The binder, a nanobody, covers a surface of an Actinomycetes N-acetyltransferase made up of a helix rich in charged residues, a neighbouring leucine-rich stretch, several strands, and a loop bearing a histidine and two prolines. All structures and binding changes here come from a computational model that assesses predicted interfaces; none is measured.

Target sequence: MDGGDDQRDGAEPSPVETTERLLLHRPAETDLDELFALYSDPRLAEGDPLLLHPTRAHTRAVLDRRREQWARDGLSSWVVRERNPRGGGGLIGVGGCSLLAGTAWNVAFTLHPDHWDKGYAQEIATAGIGRARLLRPELPITAVVVEQNRRSHRAVERLGLVRAWAGTDAHSPDPTARVVLYADRPLSAERIDRLTS

Starting binder: EVQLVESGGGLVQAGGSLRLSCAASGSTFSFLIMRWYRQAPGKQRELVASIYDDGRTRYVDSVKGRFTISRDNAENTLYLQMNSLKPEDTAVYYCWDQTGDPYRDGYWGQGTQVTVSS

Here is the predicted structure of the unmutated complex.
Amino acid sequence: MDGGDDQRDGAEPSPVETTERLLLHRPAETDLDELFALYSDPRLAEGDPLLLHPTRAHTRAVLDRRREQWARDGLSSWVVRERNPRGGGGLIGVGGCSLLAGTAWNVAFTLHPDHWDKGYAQEIATAGIGRARLLRPELPITAVVVEQNRRSHRAVERLGLVRAWAGTDAHSPDPTARVVLYADRPLSAERIDRLTS
Amino acid sequence: EVQLVESGGGLVQAGGSLRLSCAASGSTFSFLIMRWYRQAPGKQRELVASIYDDGRTRYVDSVKGRFTISRDNAENTLYLQMNSLKPEDTAVYYCWDQTGDPYRDGYWGQGTQVTVSS
């Protein structure tokens, strides 16, 4: 065992993970401009208007939060790029699993609209779920999907998650907005309440 | 990281008023969604009021017309004006700030006690 030179658990950022087609990077300060370009693309509002960032400062807050989650929890969303980019090679999305309400590994992903329908969400989420299960397998895998986002419902269902709860989206300014909570296992009423309030 | 500190709680007679404040400090204040929650003894924490980045507000039915949520972005402060208080409003009140992640992973304050005597 070459066992003294590296901190292996929880203390240092992992540099890069790979999938068949993607590079998954831990978020860095240098990602800010590309993240803002992603989150300010008005086409994102078609699925969930709360995804848009009105300012660069908002994107910085999101970036800072994700970096804090990586440091605190050992896993959060990645910044995503293609492994073999023939034209461009910029940031194509963000996603993975992060700890939600201290009680679940929640799957989320946001892809640049030019990269939708290529199976990338599945690839990102599968990598995130794998890491989440290595870190804390006792926690359920969840996803929260706004009711009208058919693309995200299909992606989450392909991951093997099933509908655990549906109801009013407490986070939407629209009182008629609804959300579905998906999970990989049955959830207690208490856990559902923590994830949906 | 954001730190939230509530103040303005206390003991008040039924029918009275209180104004709660929540001061935010630290790195970045998100401005998307801010909320007040409350938790009565032996009960689950419940949403009381929300204010959104465009100024829209929402309230739980039991406080509509009595409570007003507002914020002062220049002072990084969230308020809850509570009028016509009832004994059932007795609870610890918490402010919450959605910073960074729109799906429930924001920052919580430590709470301020409100007690309404009959």

Numbering runs sequentially along each chain, not by an antibody scheme. At the start, binder residues R35, Y52, R56, R58 and R104 gather around the target's D169–P175 loop, while binder D105 and Y107 meet the helix around target R65. Each candidate is made from, and compared with, the best design so far, called the parent. Substitutions always refer to the binder.

## Candidate 1: Y52F, Q98Y, P102F, R104G

From what the model says, Y52F, Q98Y, P102F and R104G together likely enhance binding. In CDR2, F52 gives up a hydrogen bond but still lies against target H171, S172 and P173. In CDR3, two previously unengaged positions make contact: Y98 with target H171, and F102 with target S77 and A108. G104 trades arginine's packing and its salt bridge to target D169 for a backbone hydrogen bond to H171. The added aromatic packing may outweigh the lost polar bonds, though no substitution is tested alone. All four carry forward.

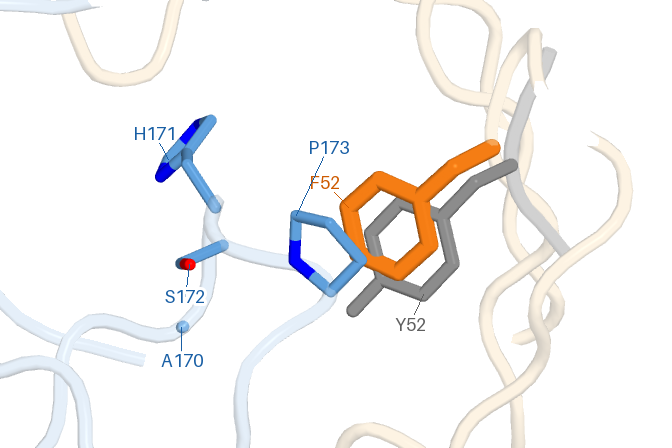
Y52F beside target A170–P173, with the old side chain gray, the new one orange and target residues blue. Dashes in these pictures mark polar contacts in a single prediction; only those that persist from model to model count as bonds in the text.

## Candidate 2: R35W, D101F, F102Y, Y103F

Following R35W, D101F, F102Y and Y103F, the target is predicted to be bound far worse than by the parent. The model cannot place this binder reliably. In the parent, R35 hydrogen-bonds to the backbone of target A170, D101 pairs with target Y39 and R66, and F102 and Y103 rest on the target's strands. Replacing two charged partners with bulky rings could be costly, but the four effects cannot be separated. The parent stays.

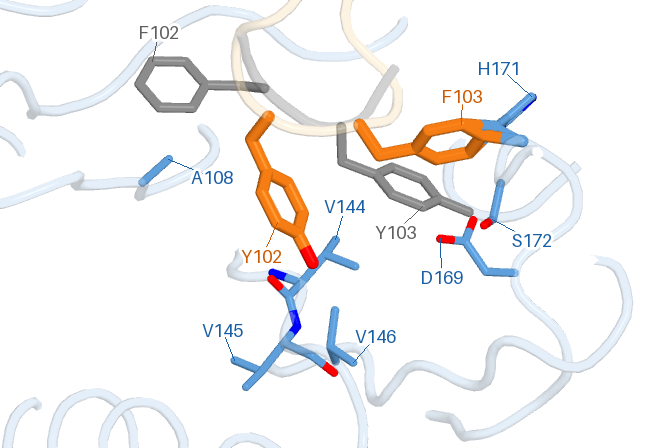
Y103F and F102Y with target residues including A108, V144, D169 and H171.

## Candidate 3: S30P

The model says S30P leaves the interface about as strong as before. In CDR1, the backbone of S30 hydrogen-bonds to target H58, which proline only grazes. That bond seems to contribute little, and the substitution is not kept.

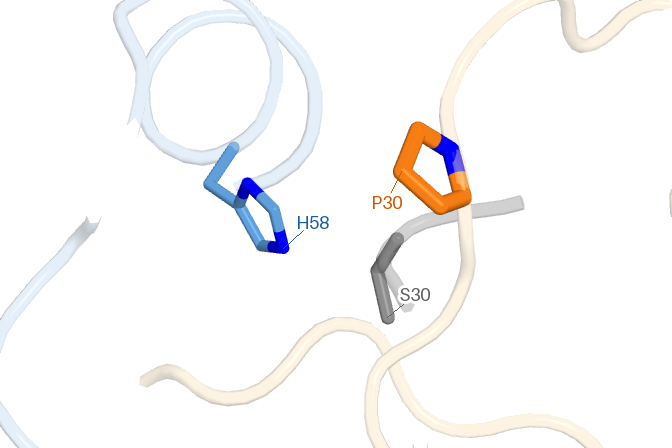
S30P beside target H58.

## Candidate 4: R58D

Should the binder carry R58D, its affinity is expected to fall. R58 in CDR2 hydrogen-bonds to the backbone of target D169 and S172 and leans on P173 and P175. Aspartate holds no lasting contact, and the binder shifts on the target. A short acidic side chain presumably can neither reach this loop nor donate hydrogen bonds to its carbonyls. R58 stays.

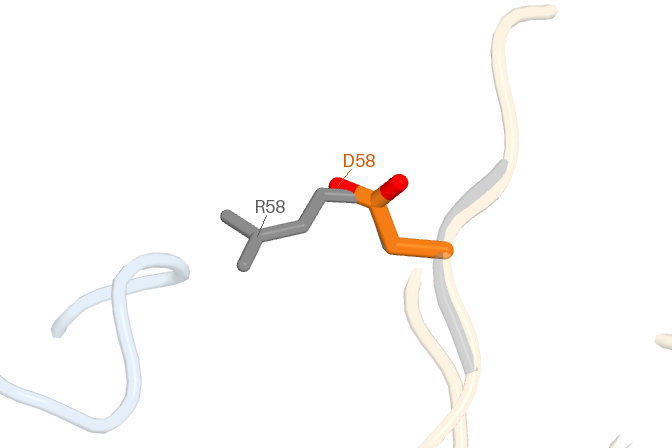
R58D, with the old binder laid onto the new pose and no target residue near enough to draw.

## Candidate 5: Y103L

As modelled, Y103L is a loss for binding. Y103 in CDR3 spans target V144, H171 and V179, whereas leucine reaches only the first two. Binder neighbours G100, D101 and F102 each lose a contact too, suggesting that the ring both fills this site and steadies CDR3. The parent is retained.

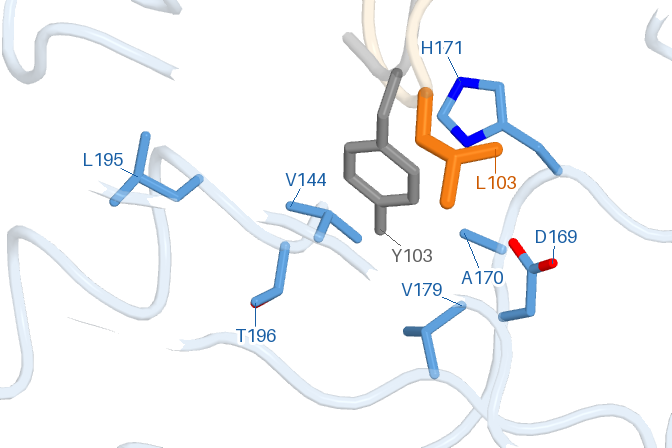
Y103L among target residues including V144, H171 and V179.

## Candidate 6: L32F, D105L

By the model's account, L32F with D105L likely diminishes binding. F32 in CDR1 keeps leucine's contact with target H58 and adds H53. L105 in CDR3 settles against target L100, where aspartate only brushed R65 and Q69. Binder S30 and R58 each lose a hydrogen bond, but candidate 3 loses both without harm, so the contacts leave this result unexplained. Neither substitution is kept.

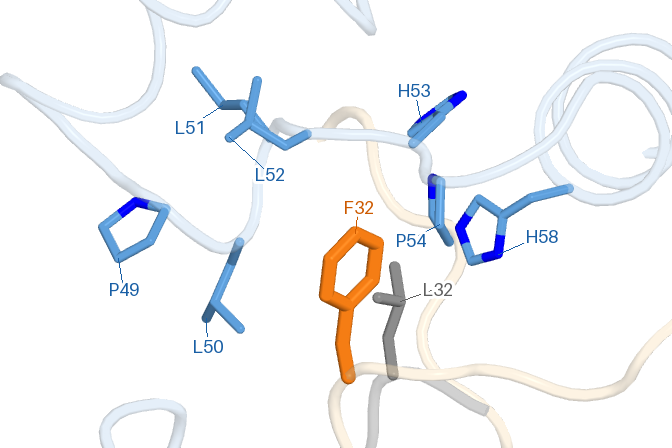
L32F beside target P49–P54 and H58.

## Candidate 7: F52I

After F52I, predicted binding is weaker than the parent's. Phenylalanine lies along target H171, S172 and P173, while isoleucine leaves that loop and touches target L50. Binder I33 and R56 also lose their contacts with the loop. A flat ring probably suits the histidine and proline surface better than a branched chain does. F52 stays.

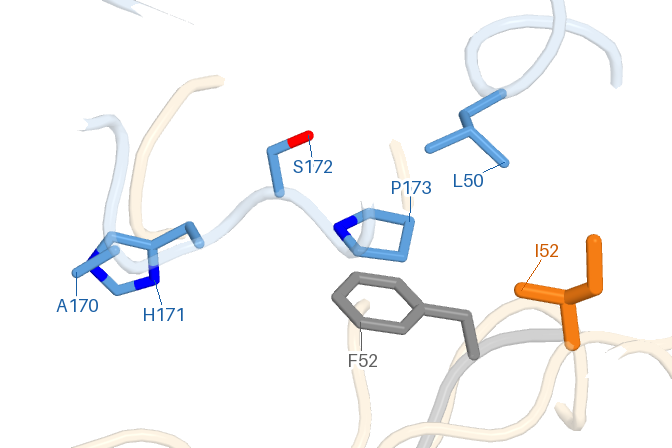
F52I with target L50 and A170–P173.

## Candidate 8: Y98V

The model says Y98V weakens the interface. Valine still touches target H171, as tyrosine does, but other CDR3 contacts disappear: G100 with target H53, F102 with target S77, and the backbone hydrogen bond from G104 to target H171. The β-branched side chain may disturb the shape of CDR3. It is not carried forward.

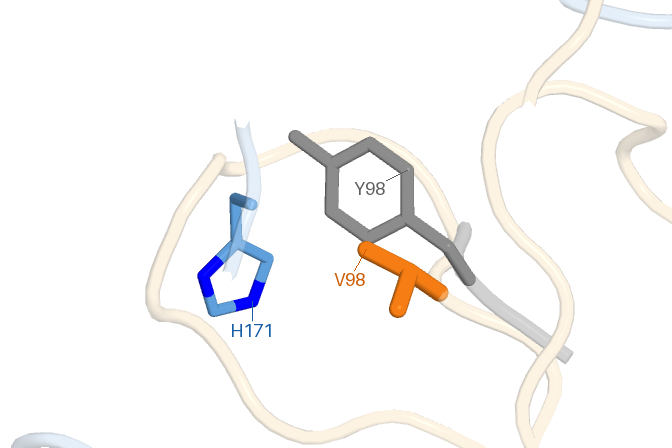
Y98V beside target H171.

## Candidate 9: Y98N

Should the binder carry Y98N, its computed affinity holds about steady. Asparagine loses the contact with target H171, so side-chain packing from position 98 appears dispensable. Binder G100 and F102 lose the same contacts as with valine, but G104 keeps its hydrogen bond, which may account for the difference. The parent keeps Y98.

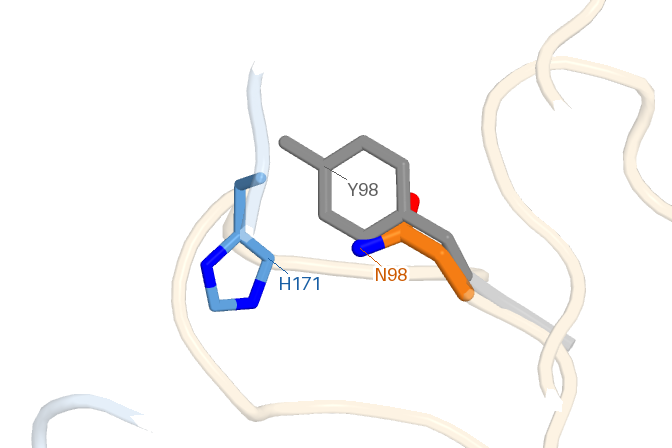
Y98N beside target H171.

## Candidate 10: F52V, F102S

In the model's view, F52V with F102S is a large loss for binding. No dependable bound structure emerges. The pair removes one ring from the target's H171–P173 stretch and another from target S77 and A108. Candidate 7 suggests that the change at 52 contributes, but each substitution's share is unknown. Both are dropped.

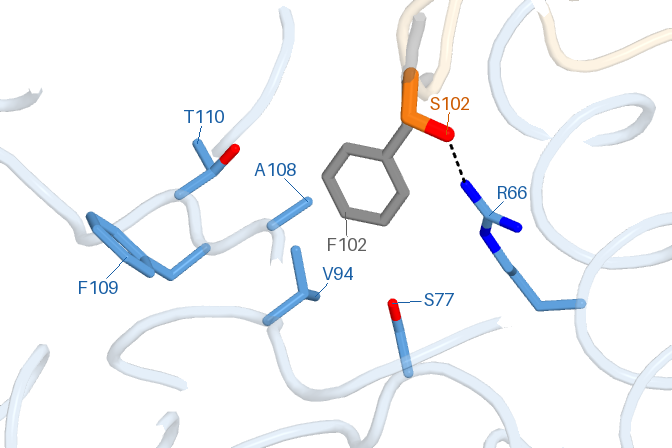
F102S with target residues including R66, S77, V94 and A108.

## Candidate 11: T99L

From what the model says, T99L likely has little effect on binding. Leucine rests against target R65, just as threonine does at this CDR3 position. Binder D101 gains packing with target Y39, and F102 with target V94 and F109, yet these extra contacts bring no clear benefit. The parent is unchanged.

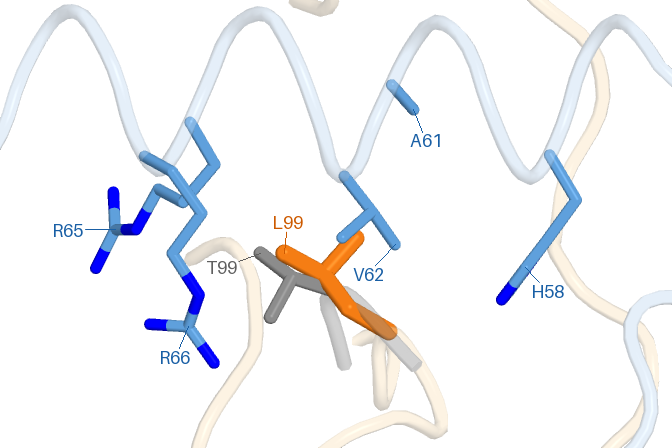
T99L beside target H58, A61, V62, R65 and R66.

## Candidate 12: F102G

Following F102G, the target is expected to be bound far worse than by the parent. With the ring that meets target S77 and A108 removed, the model finds no convincing placement. This single substitution points to F102 as an anchor on the strands, although glycine's flexibility may add to the damage. F102 stays.

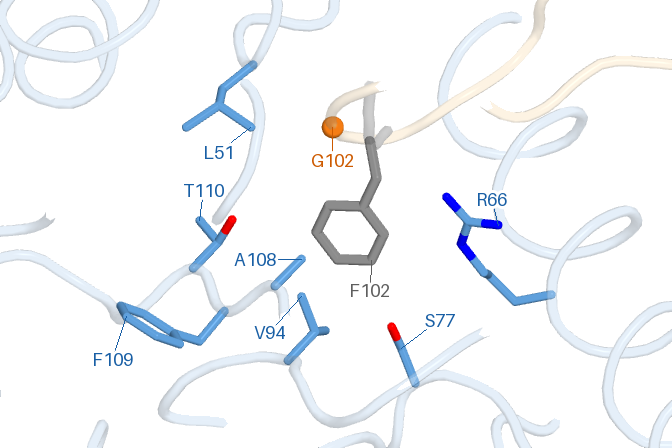
F102G with target residues including S77, V94, A108 and F109.

## Candidate 13: M34S, D101E

The model says M34S with D101E strengthens the interface. E101 keeps aspartate's hydrogen bond to target Y39 and salt bridge with R66, and adds packing against Y39 and V62. Its extra methylene plausibly improves the fit while preserving the charge pair. Position 34 in CDR1 has no stable target contact before or after, but an indirect effect cannot be excluded. Both carry forward.

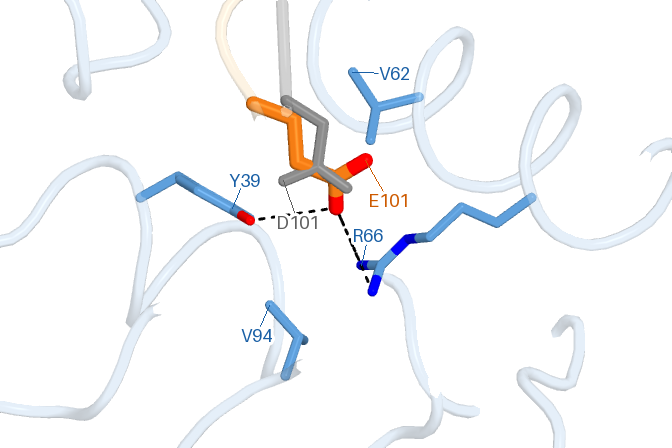
D101E among target Y39, V62, R66 and V94.

## Candidate 14: D53R

Should the binder carry D53R, its affinity is predicted to rise. D53 in CDR2 only skims target L50. Arginine lies against that leucine and hydrogen-bonds to the backbone of target P49 and L52. Its length and hydrogen-bond donors likely engage carbonyls that aspartate cannot. This candidate becomes the parent.

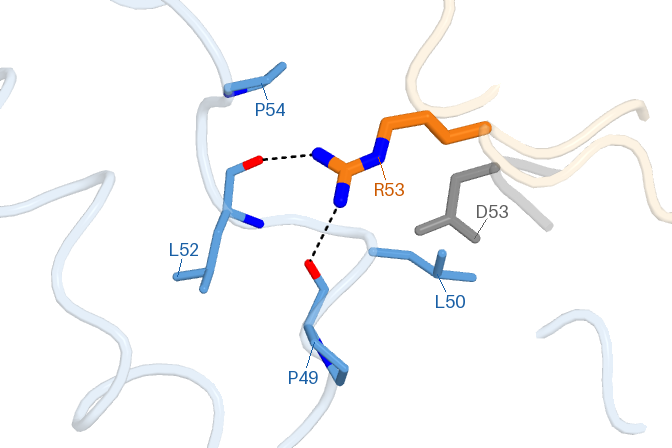
D53R beside target P49, L50, L52 and P54.

## Candidate 15: T99V

As modelled, T99V is a gain for binding. Valine keeps the contact with target R65 and adds V62, while the backbone of binder G106 gains a hydrogen bond to R65. Since leucine made little difference in an earlier parent, the benefit seems to come from a nonpolar side chain with threonine's compact shape, rather than from hydrophobicity alone. V99 is kept.

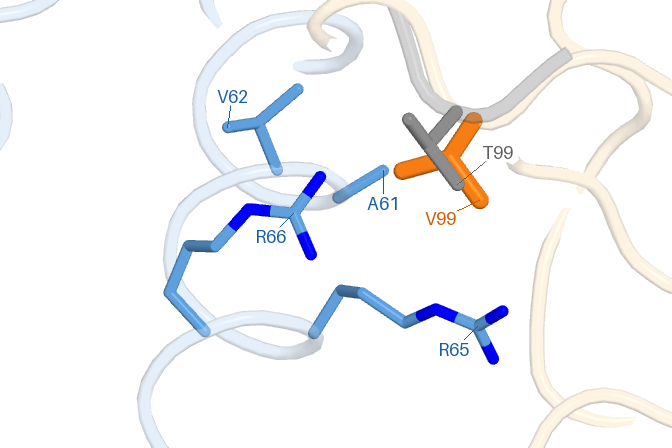
T99V beside target A61, V62, R65 and R66.

## What this target wants

Candidate 15 is the best design overall, with far better predicted binding than the start. It carries M34S, Y52F, D53R, Q98Y, T99V, D101E, P102F and R104G.

Final binder: EVQLVESGGGLVQAGGSLRLSCAASGSTFSFLISRWYRQAPGKQRELVASIFRDGRTRYVDSVKGRFTISRDNAENTLYLQMNSLKPEDTAVYYCWDYVGEFYGDGYWGQGTQVTVSS

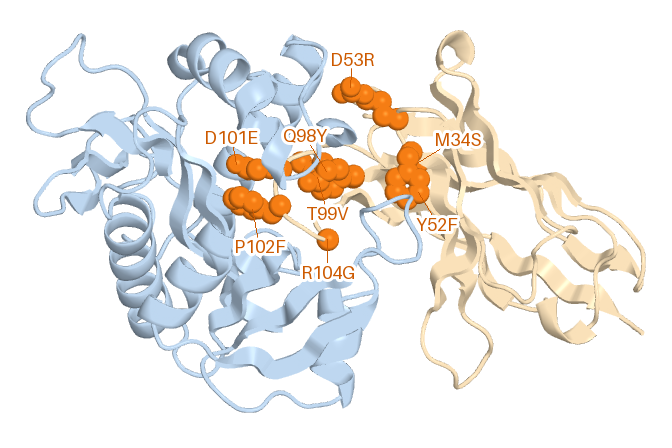
The whole final complex, with the target pale blue, the binder pale orange and side chains that differ from the start as orange spheres.

The predictions favor aromatic rings at three binder positions: 52 against the target's H171–P173 stretch, 102 against target S77 and A108, and 103 across target V144, H171 and V179. They favor arginines at 53 and 58 to reach the target's backbone. Along the target's helix, they favor compact, nonpolar valine at binder 99 and an acid at 101, glutamate in the best design, to pair with target Y39 and R66.

Binder position 30 tolerates proline, and 98 tolerates asparagine but not valine. The predictions argue against replacing the three rings with smaller side chains or reversing the charge at 58. They also disfavor L32F with D105L, and the combination of R35W, D101F, F102Y and Y103F.